# Editing a helical minibinder against an MmcQ/YjbR family protein

Target, an MmcQ/YjbR family DNA-binding protein from Ilumatobacter: MGTTVDLVEQVRGICAALPGTTEKLSHGAPSFFAGKQFAAVRPDGHHDRTEPHLVCAAPPGVQQELIDDEPERFFRPPYVGGRGWIGVLLTGDVEWDEIGRILAEAHATVTS

Starting design, a 63-residue minibinder: NAERLAILKRLKAMLEQAKEEFQERFPDEADKKEAKKIIDDFNDMLNALDLEIQEEKEELKKQ

Co-folded model of the target and the binder:
Amino acid sequence: MGTTVDLVEQVRGICAALPGTTEKLSHGAPSFFAGKQFAAVRPDGHHDRTEPHLVCAAPPGVQQELIDDEPERFFRPPYVGGRGWIGVLLTGDVEWDEIGRILAEAHATVTS
Amino acid sequence: NAERLAILKRLKAMLEQAKEEFQERFPDEADKKEAKKIIDDFNDMLNALDLEIQEEKEELKKQ
């Protein structure tokens, strides 16, 4: 399990490798943009969800598929979830290659 | 259209003002569990609204 700094740095490193990515603190969370925002990381939790997690864009239908398949790892975030964004827990043994694929798809969703 | 974008920007300004007034009125409450939940909710609404505003700006460029 990583520390707050380790988790944010891992997400930052993945996002920085995606073309045209910029980062800023937006609405209380480190947030990543490729023109449009595609992700935010919440290392200290958010609302009632105290576990570290991220939220990111996803293609149509993918949010429901991930939640249906692995509800212990994926959730529908408030508000942006209505636009198809997905919440991803960053607890336990995080598979960073998988997180990278999820973030690459989020990036592709906002750049297409 | 331009009217929809103006409405969304007005809503954003109203939410930002409400959040600011909440923080000014309850400065010590910002660290308490319930006050944090309210701030988190404002931030969620503002984030989602920013996404909507960006989408409307792009739709206007297509016209």
């Amino acid at each position: 399990m990583g520390t707050t700094v380790d988790l944010v740095e891992q997400v930052r490193g993945i996002c920085a490798a995606l073309p045209g990515t910029t980062e800023k603190l937006s609405h209380g969370a480190p947030s990543f943009f490729a023109g449009k925002q595609f992700a935010a990381v919440r290392p200290d939790g958010h609302h009632d969800r105290t576990e570290p997690h991220l939220v990111c864009a996803a293609p149509p239908g993918v949010q429901q598929e991930l939640i249906d398949d692995e509800p212990e790892r994926f959730f529908r975030p408030p508000y942006v979830g209505g636009r198809g964004w997905i919440g991803v827990l960053l607890t336990g043994d995080v598979e960073w290659d998988e997180i990278g694929r999820i973030l690459a798809e989020a990036h592709a969703t906002v750049t297409s | 259209n331009a009217e929809r974008l103006a409405i969304l920007k007005r809503l954003k300004a109203m939410l930002e003002q409400a959040k600011e007034e909440f923080q000014e009125r309850f400065p010590d409450e910002a660290d308490k569990k319930e006050a944090k939940k309210i701030i988190d909710d404002f931030n969620d609404m503002l984030n989602a609204l920013d996404l909507e505003i960006q989408e409307e700006k792009e739709e206007l460029k297509k016209q």

The binder's second helix lay across a site built largely from target loops. These carried His27, Lys36, Gln37, His46, His47, Tyr79 and Trp85, with Arg42 on a strand and Val80 and Arg83 in helical structure. All structures and binding outcomes below were computed, and none was measured.

## Asp50→Asn and Glu52→Asp

The binder's Asp50 hydrogen-bonded to target His27, and its Glu52 grazed target Arg83. The variant was predicted to bind worse than the start and had no reliable pose. Losing the charge beside His27 or shortening the reach toward Arg83 may have been responsible.

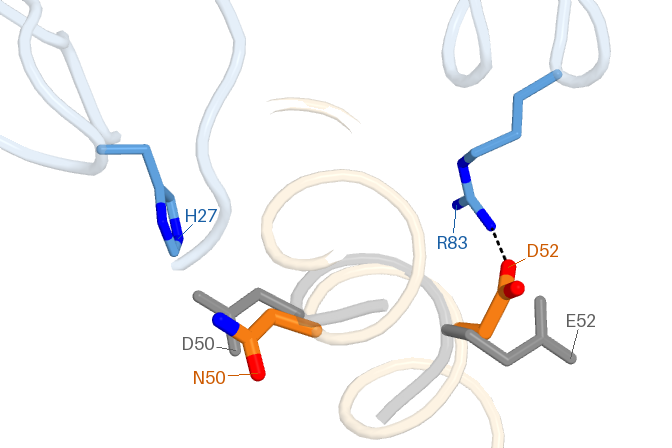
Asp50→Asn and Glu52→Asp near target His27 and Arg83, with old side chains gray, new ones orange and target residues blue. Here and below, any dashes link polar atoms that lie close in one sampled model; only those that persist from model to model count as bonds in the text.

## Lys37→Leu, Glu55→Ile and Glu58→Arg

On the binder, Lys37 brushed target His47 and Asp48, Glu55 formed a salt bridge with target Arg83, and Glu58 rested against target Lys36. Predicted binding was worse, with no dependable placement. Removing two acids and adding an arginine probably suited this positively charged patch poorly.

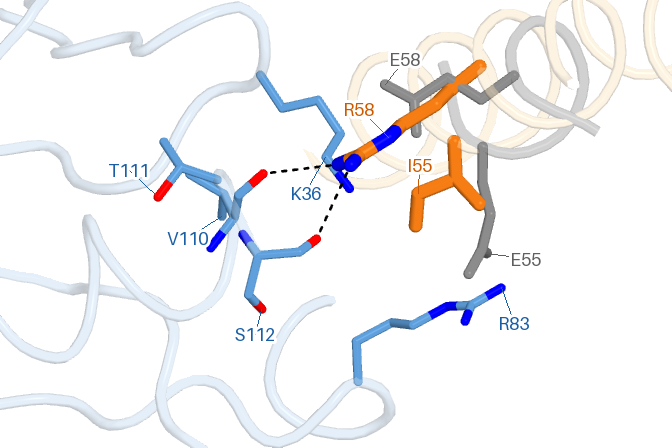
Glu58→Arg and Glu55→Ile near target Lys36 and Arg83.

## Asp40→Glu, Asp41→Glu and Leu51→His

Binder Asp40 and Asp41 both touched target His47, with Asp40 also contacting His46. Binder Leu51 packed against target Val80, Arg83 and Trp85. The variant was predicted to bind far worse, and its pose was uncertain. A polar ring may have fitted badly where leucine had covered greasy surfaces, so the start remained the best design so far.

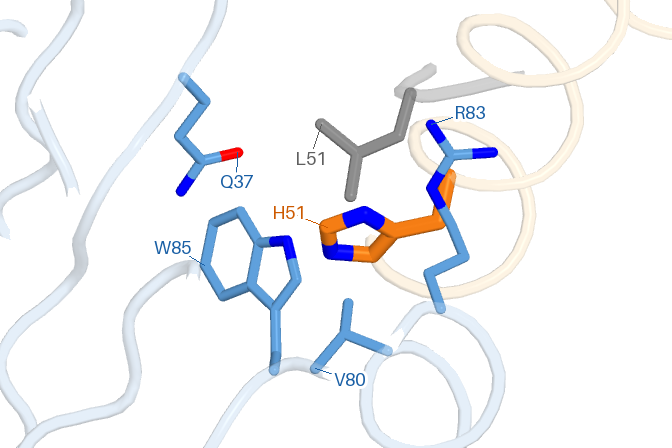
Leu51→His among target Gln37, Val80, Arg83 and Trp85.

## Glu20→Ala, Asp28→Gly and Ala48→Val

Binder Glu20, in the first helix, and Asp28, in a loop, had no lasting target contact, while Ala48 touched target Tyr79. This variant was predicted to bind far better, and all three edits were carried forward.

Val48 reached target Val80 and Arg83 as well as Tyr79, although binder Leu51 lost contact with Val80. The two added methyl groups plausibly filled spare room, but the distant edits may also have contributed.

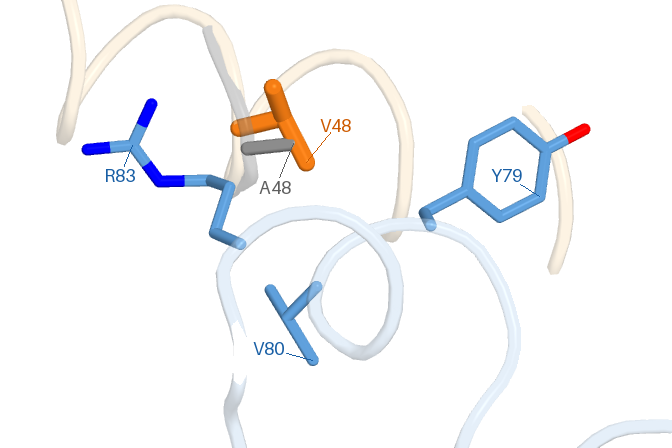
Ala48→Val beside target Tyr79, Val80 and Arg83.

## Asn43→Gln and Asp44→Ala

Binder Asn43 lay against target His27. Binder Asp44 formed a salt bridge with target Arg42, hydrogen-bonded to His46 and packed against Tyr79. Compared with the best design so far, predicted binding was far worse, and no convincing pose emerged. Alanine can make neither of those polar bonds, which made it the likelier cause.

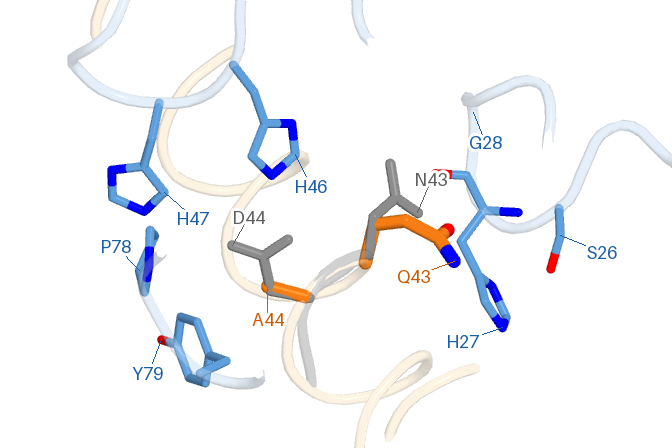
Asp44→Ala and Asn43→Gln, overlaid on the earlier pose, near target His27, His46, His47 and Tyr79.

## Asn47→Thr and Leu60→Ile

The binder's Asn47 touched target His27 and hydrogen-bonded to Gln37, whereas its Leu60 had no steady target partner. The pair was predicted to bind better and became the best design so far.

Thr47 only skimmed the target, but binder Asn43 gained a hydrogen bond to the His27 backbone, Leu51 met Gln37, and Glu55 met target Lys36. A more compact residue at 47 perhaps let its neighbors settle closer, though that edit was never tested alone.

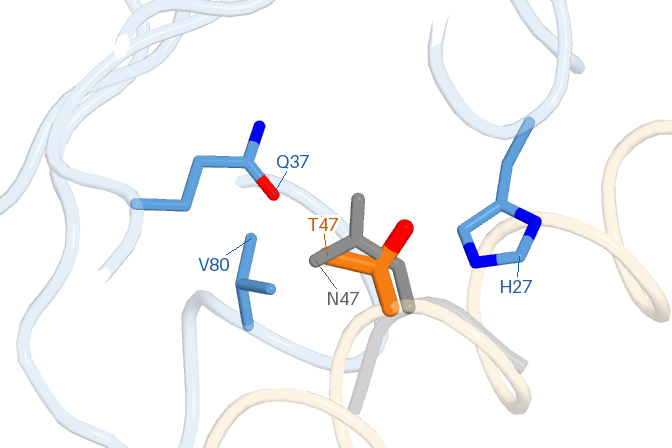
Asn47→Thr near target His27, Gln37 and Val80.

## Asp40→Glu, Leu51→Arg and Glu52→Leu

Binder Asp40 hydrogen-bonded to the target His47 backbone. Binder Leu51 now sat among target Lys36, Gln37, Arg83 and Trp85, and Glu52 grazed Arg83. The variant was predicted to bind far worse and could not be placed reliably. An arginine between two positive target residues was likely repelled, and a nearby acid had gone too.

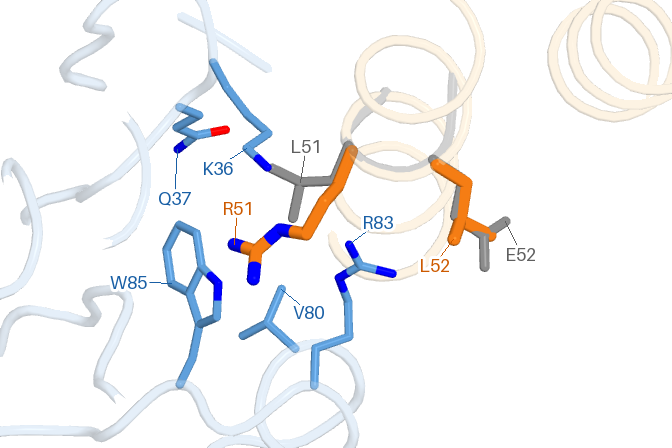
Leu51→Arg and Glu52→Leu, overlaid on the earlier pose, near target Lys36, Arg83 and Trp85.

## Asp40→Glu and Asn43→Asp

Binder Asp40 contacted target His46 and His47, and binder Asn43 bonded to the target His27 backbone. Predicted binding was about the same, and the edits were not kept.

Glu40 preserved the old contacts. Asp43 still touched His27 but lost the hydrogen bond, while binder Asp44 gained one to His47, so the changes may have cancelled. This tolerance suggested that Glu40 had not driven the earlier losses.

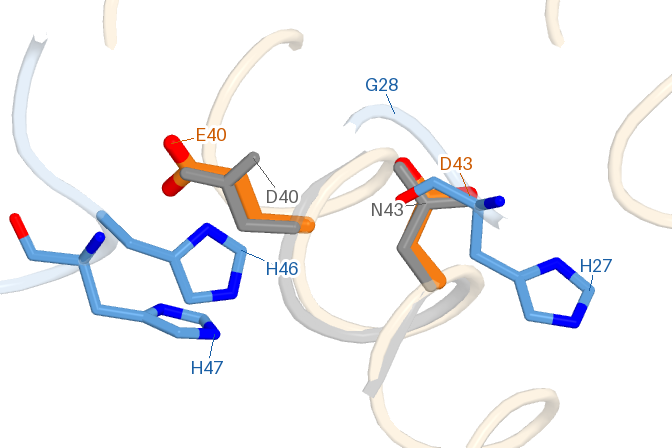
Asp40→Glu and Asn43→Asp near target His27, His46 and His47.

## Val48→Lys and Glu55→Asp

Binder Val48 packed against target Tyr79, Val80 and Arg83, and binder Glu55 formed salt bridges with target Lys36 and Arg83. These edits were predicted to make the design bind worse.

Lys48 retained only Tyr79. Asp55 kept both salt bridges but no longer packed against Lys36. Lost packing and a new positive charge near Arg83 were plausible causes.

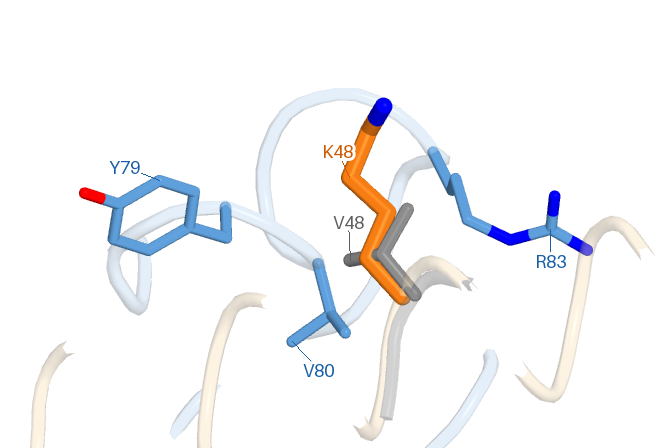
Val48→Lys beside target Tyr79, Val80 and Arg83.

## Lys36→Tyr, Asp41→His, Asp44→Met and Glu52→Ser

The binder's Lys36 and Glu52 touched the target only lightly. Its Asp41 hydrogen-bonded to target His47 and Tyr79, and its Asp44 paired with Arg42. Binding was predicted to be far worse, with no trustworthy pose. Stripping two acids from this polar cluster probably mattered most, although four simultaneous edits left that uncertain.

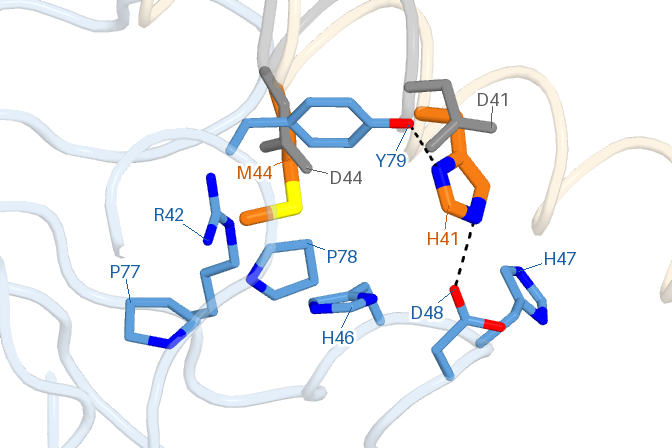
Asp44→Met and Asp41→His near target Arg42, His46, His47 and Tyr79.

## Asp50→Ala and Leu51→Met

Binder Asp50 hydrogen-bonded to target His27, and Leu51 occupied the patch beside target Trp85. The variant was predicted to bind worse.

Ala50 scarcely reached His27. Met51 kept Arg83 and Trp85 and gained Val80, but left target Lys36 and Gln37. Binder Glu55 also lost Lys36, and Asn43 lost its bond to the His27 backbone. These losses apparently outweighed new contacts from binder Asp41 and Asp44 to target His47.

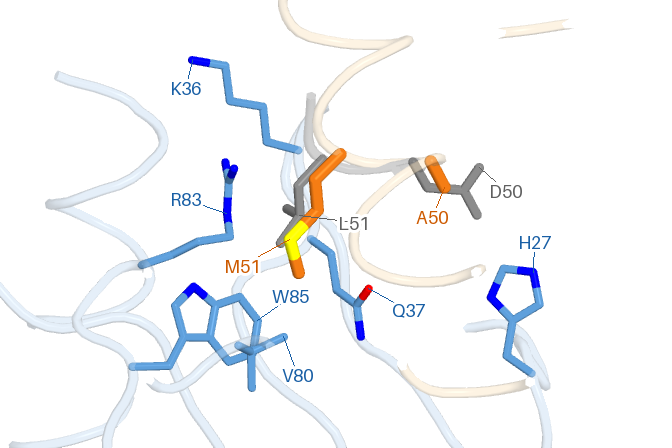
Leu51→Met and Asp50→Ala near target His27, Lys36, Val80 and Trp85.

## Leu51→Phe and Glu58→Ala

Binder Leu51 packed against target Lys36, Gln37, Arg83 and Trp85, while Glu58 brushed that same lysine. The prediction was for worse binding.

Phe51 exchanged Lys36 for Val80, and Ala58 had no steady contact. Binder Gln54 gained a bond to the target Gly35 backbone, but Val48 lost Arg83 and Glu55 lost Lys36. The bulky ring may have displaced its neighbors.

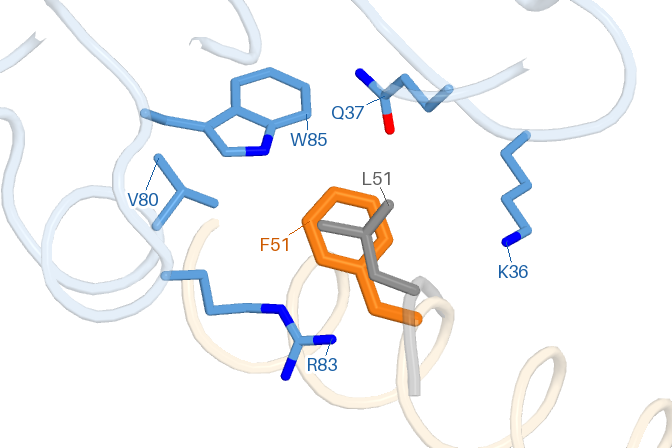
Leu51→Phe among target Lys36, Gln37, Val80, Arg83 and Trp85.

## Asp40→Thr, Asp44→Lys, Met45→Phe and Glu52→Tyr

On the binder, Asp40 and Asp44 engaged target His46, Asp44 also paired with Arg42, Met45 rested on Tyr79, and Glu52 grazed Arg83. The variant was predicted to bind far worse and lacked a credible pose. Lysine at 44 would turn the attraction to Arg42 into repulsion, a likely contributor.

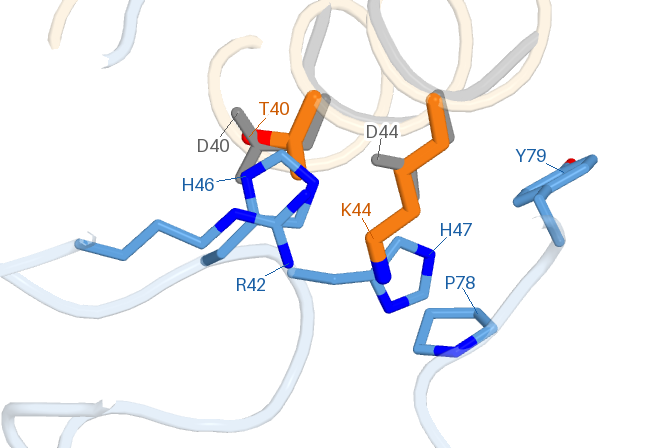
Asp44→Lys and Asp40→Thr, overlaid on the earlier pose, near target Arg42, His46 and His47.

## Ile7→Ala, Lys37→Thr, Asp40→Glu and Asn43→Asp

Binder Ile7 made no steady target contact, and binder Lys37 formed a salt bridge with target Asp48. Binder Asp40 and Asn43 bonded to the backbones of target His47 and His27, respectively. The variant was predicted to bind better, and all four edits were kept.

Thr37 gave up the salt bridge and just grazed His47, while Glu40 and Asp43 behaved as before. Since that pair alone had been neutral, the gain seemed to need Ala7, Thr37 or both. The contacts did not explain why.

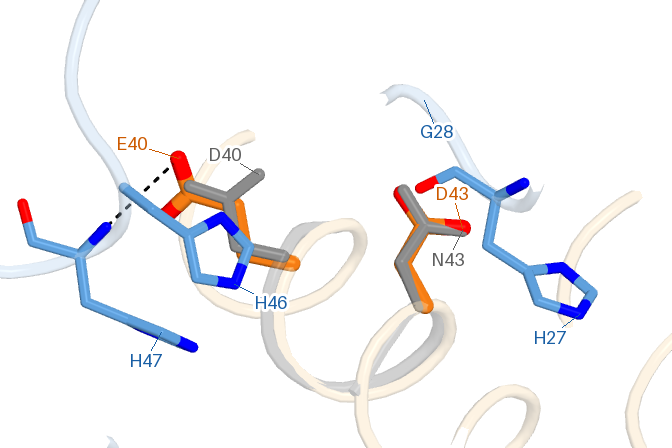
Asp40→Glu and Asn43→Asp with target His27, Gly28, His46 and His47.

## Glu40→Met, Asp44→Gln, Leu46→Ala and Gln54→Phe

Binder Glu40 and Asp44 engaged target His46 and His47, with Asp44 also bridging to Arg42. Binder Leu46 touched target His27, and Gln54 touched target Gly35 and Lys36. Predicted binding was far worse, and the pose was unresolved. Glutamine can hydrogen-bond but cannot form a salt bridge, so the missing charge at 44 was again a suspect.

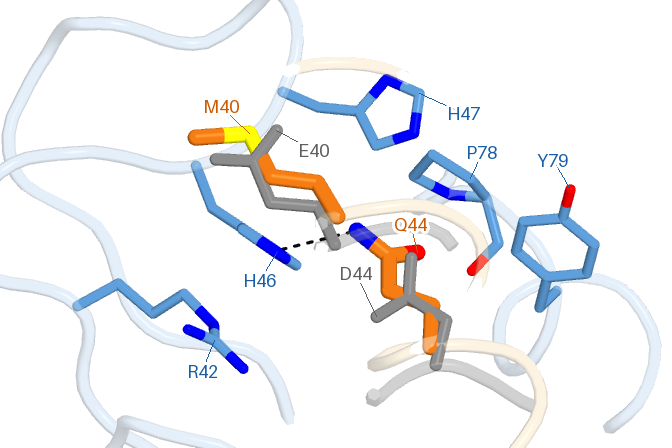
Asp44→Gln and Glu40→Met near target Arg42, His46, His47 and Tyr79.

## Leu46→Ala and Glu55→Pro

Binder Leu46 lay against target His27, and binder Glu55 bridged target Lys36 and Arg83. This pair was predicted to bind far worse.

Ala46 still touched His27, but Pro55 had no steady target contact. Binder Val48 lost Arg83, and Leu51 lost Lys36 and Gln37. Proline removed the acid and probably distorted the helix, since it lacks a backbone NH.

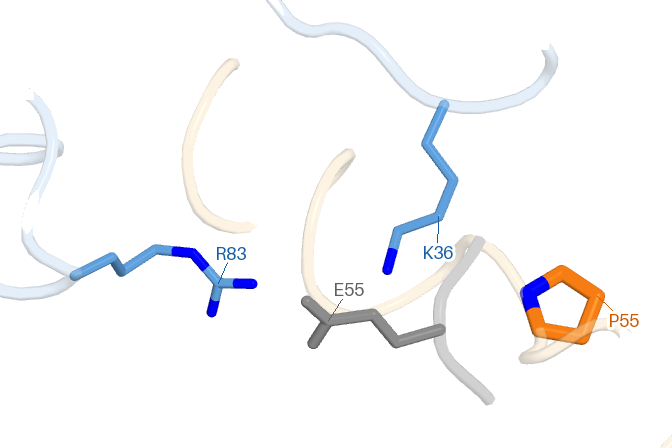
Glu55→Pro near target Lys36 and Arg83.

## What the target wants from a binder

The best design overall combined Ile7→Ala, Glu20→Ala, Asp28→Gly, Lys37→Thr, Asp40→Glu, Asn43→Asp, Asn47→Thr, Ala48→Val and Leu60→Ile. It was predicted to bind far better than the start, with a confidently modelled interface.

Final design: NAERLAALKRLKAMLEQAKAEFQERFPGEADKKEAKTIIEDFDDMLTVLDLEIQEEKEEIKKQ

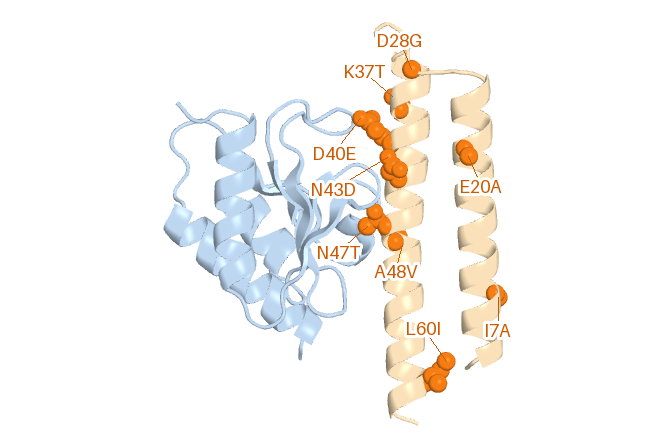
The final complex, with the target pale blue, the binder pale orange and side chains differing from the start as orange spheres.

The predictions favored an acidic helix face with a small hydrophobic patch. At binder position 44 they favored aspartate, facing target Arg42, His46 and His47. Every variant that replaced it was predicted to bind far worse, though each carried other edits. They also favored Glu55 between target Lys36 and Arg83, and Asp50 beside His27. Position 40 accepted either acid, and position 43 took asparagine or aspartate.

For packing, the predictions favored the binder's Val48 against target Tyr79 and Val80, and its Leu51 against Trp85, with a compact Thr47 nearby. They disfavored variants that removed the key acids, put positive charges at 44, 48 or 51, swapped Leu51 for a ring or methionine, or placed proline in the binding helix.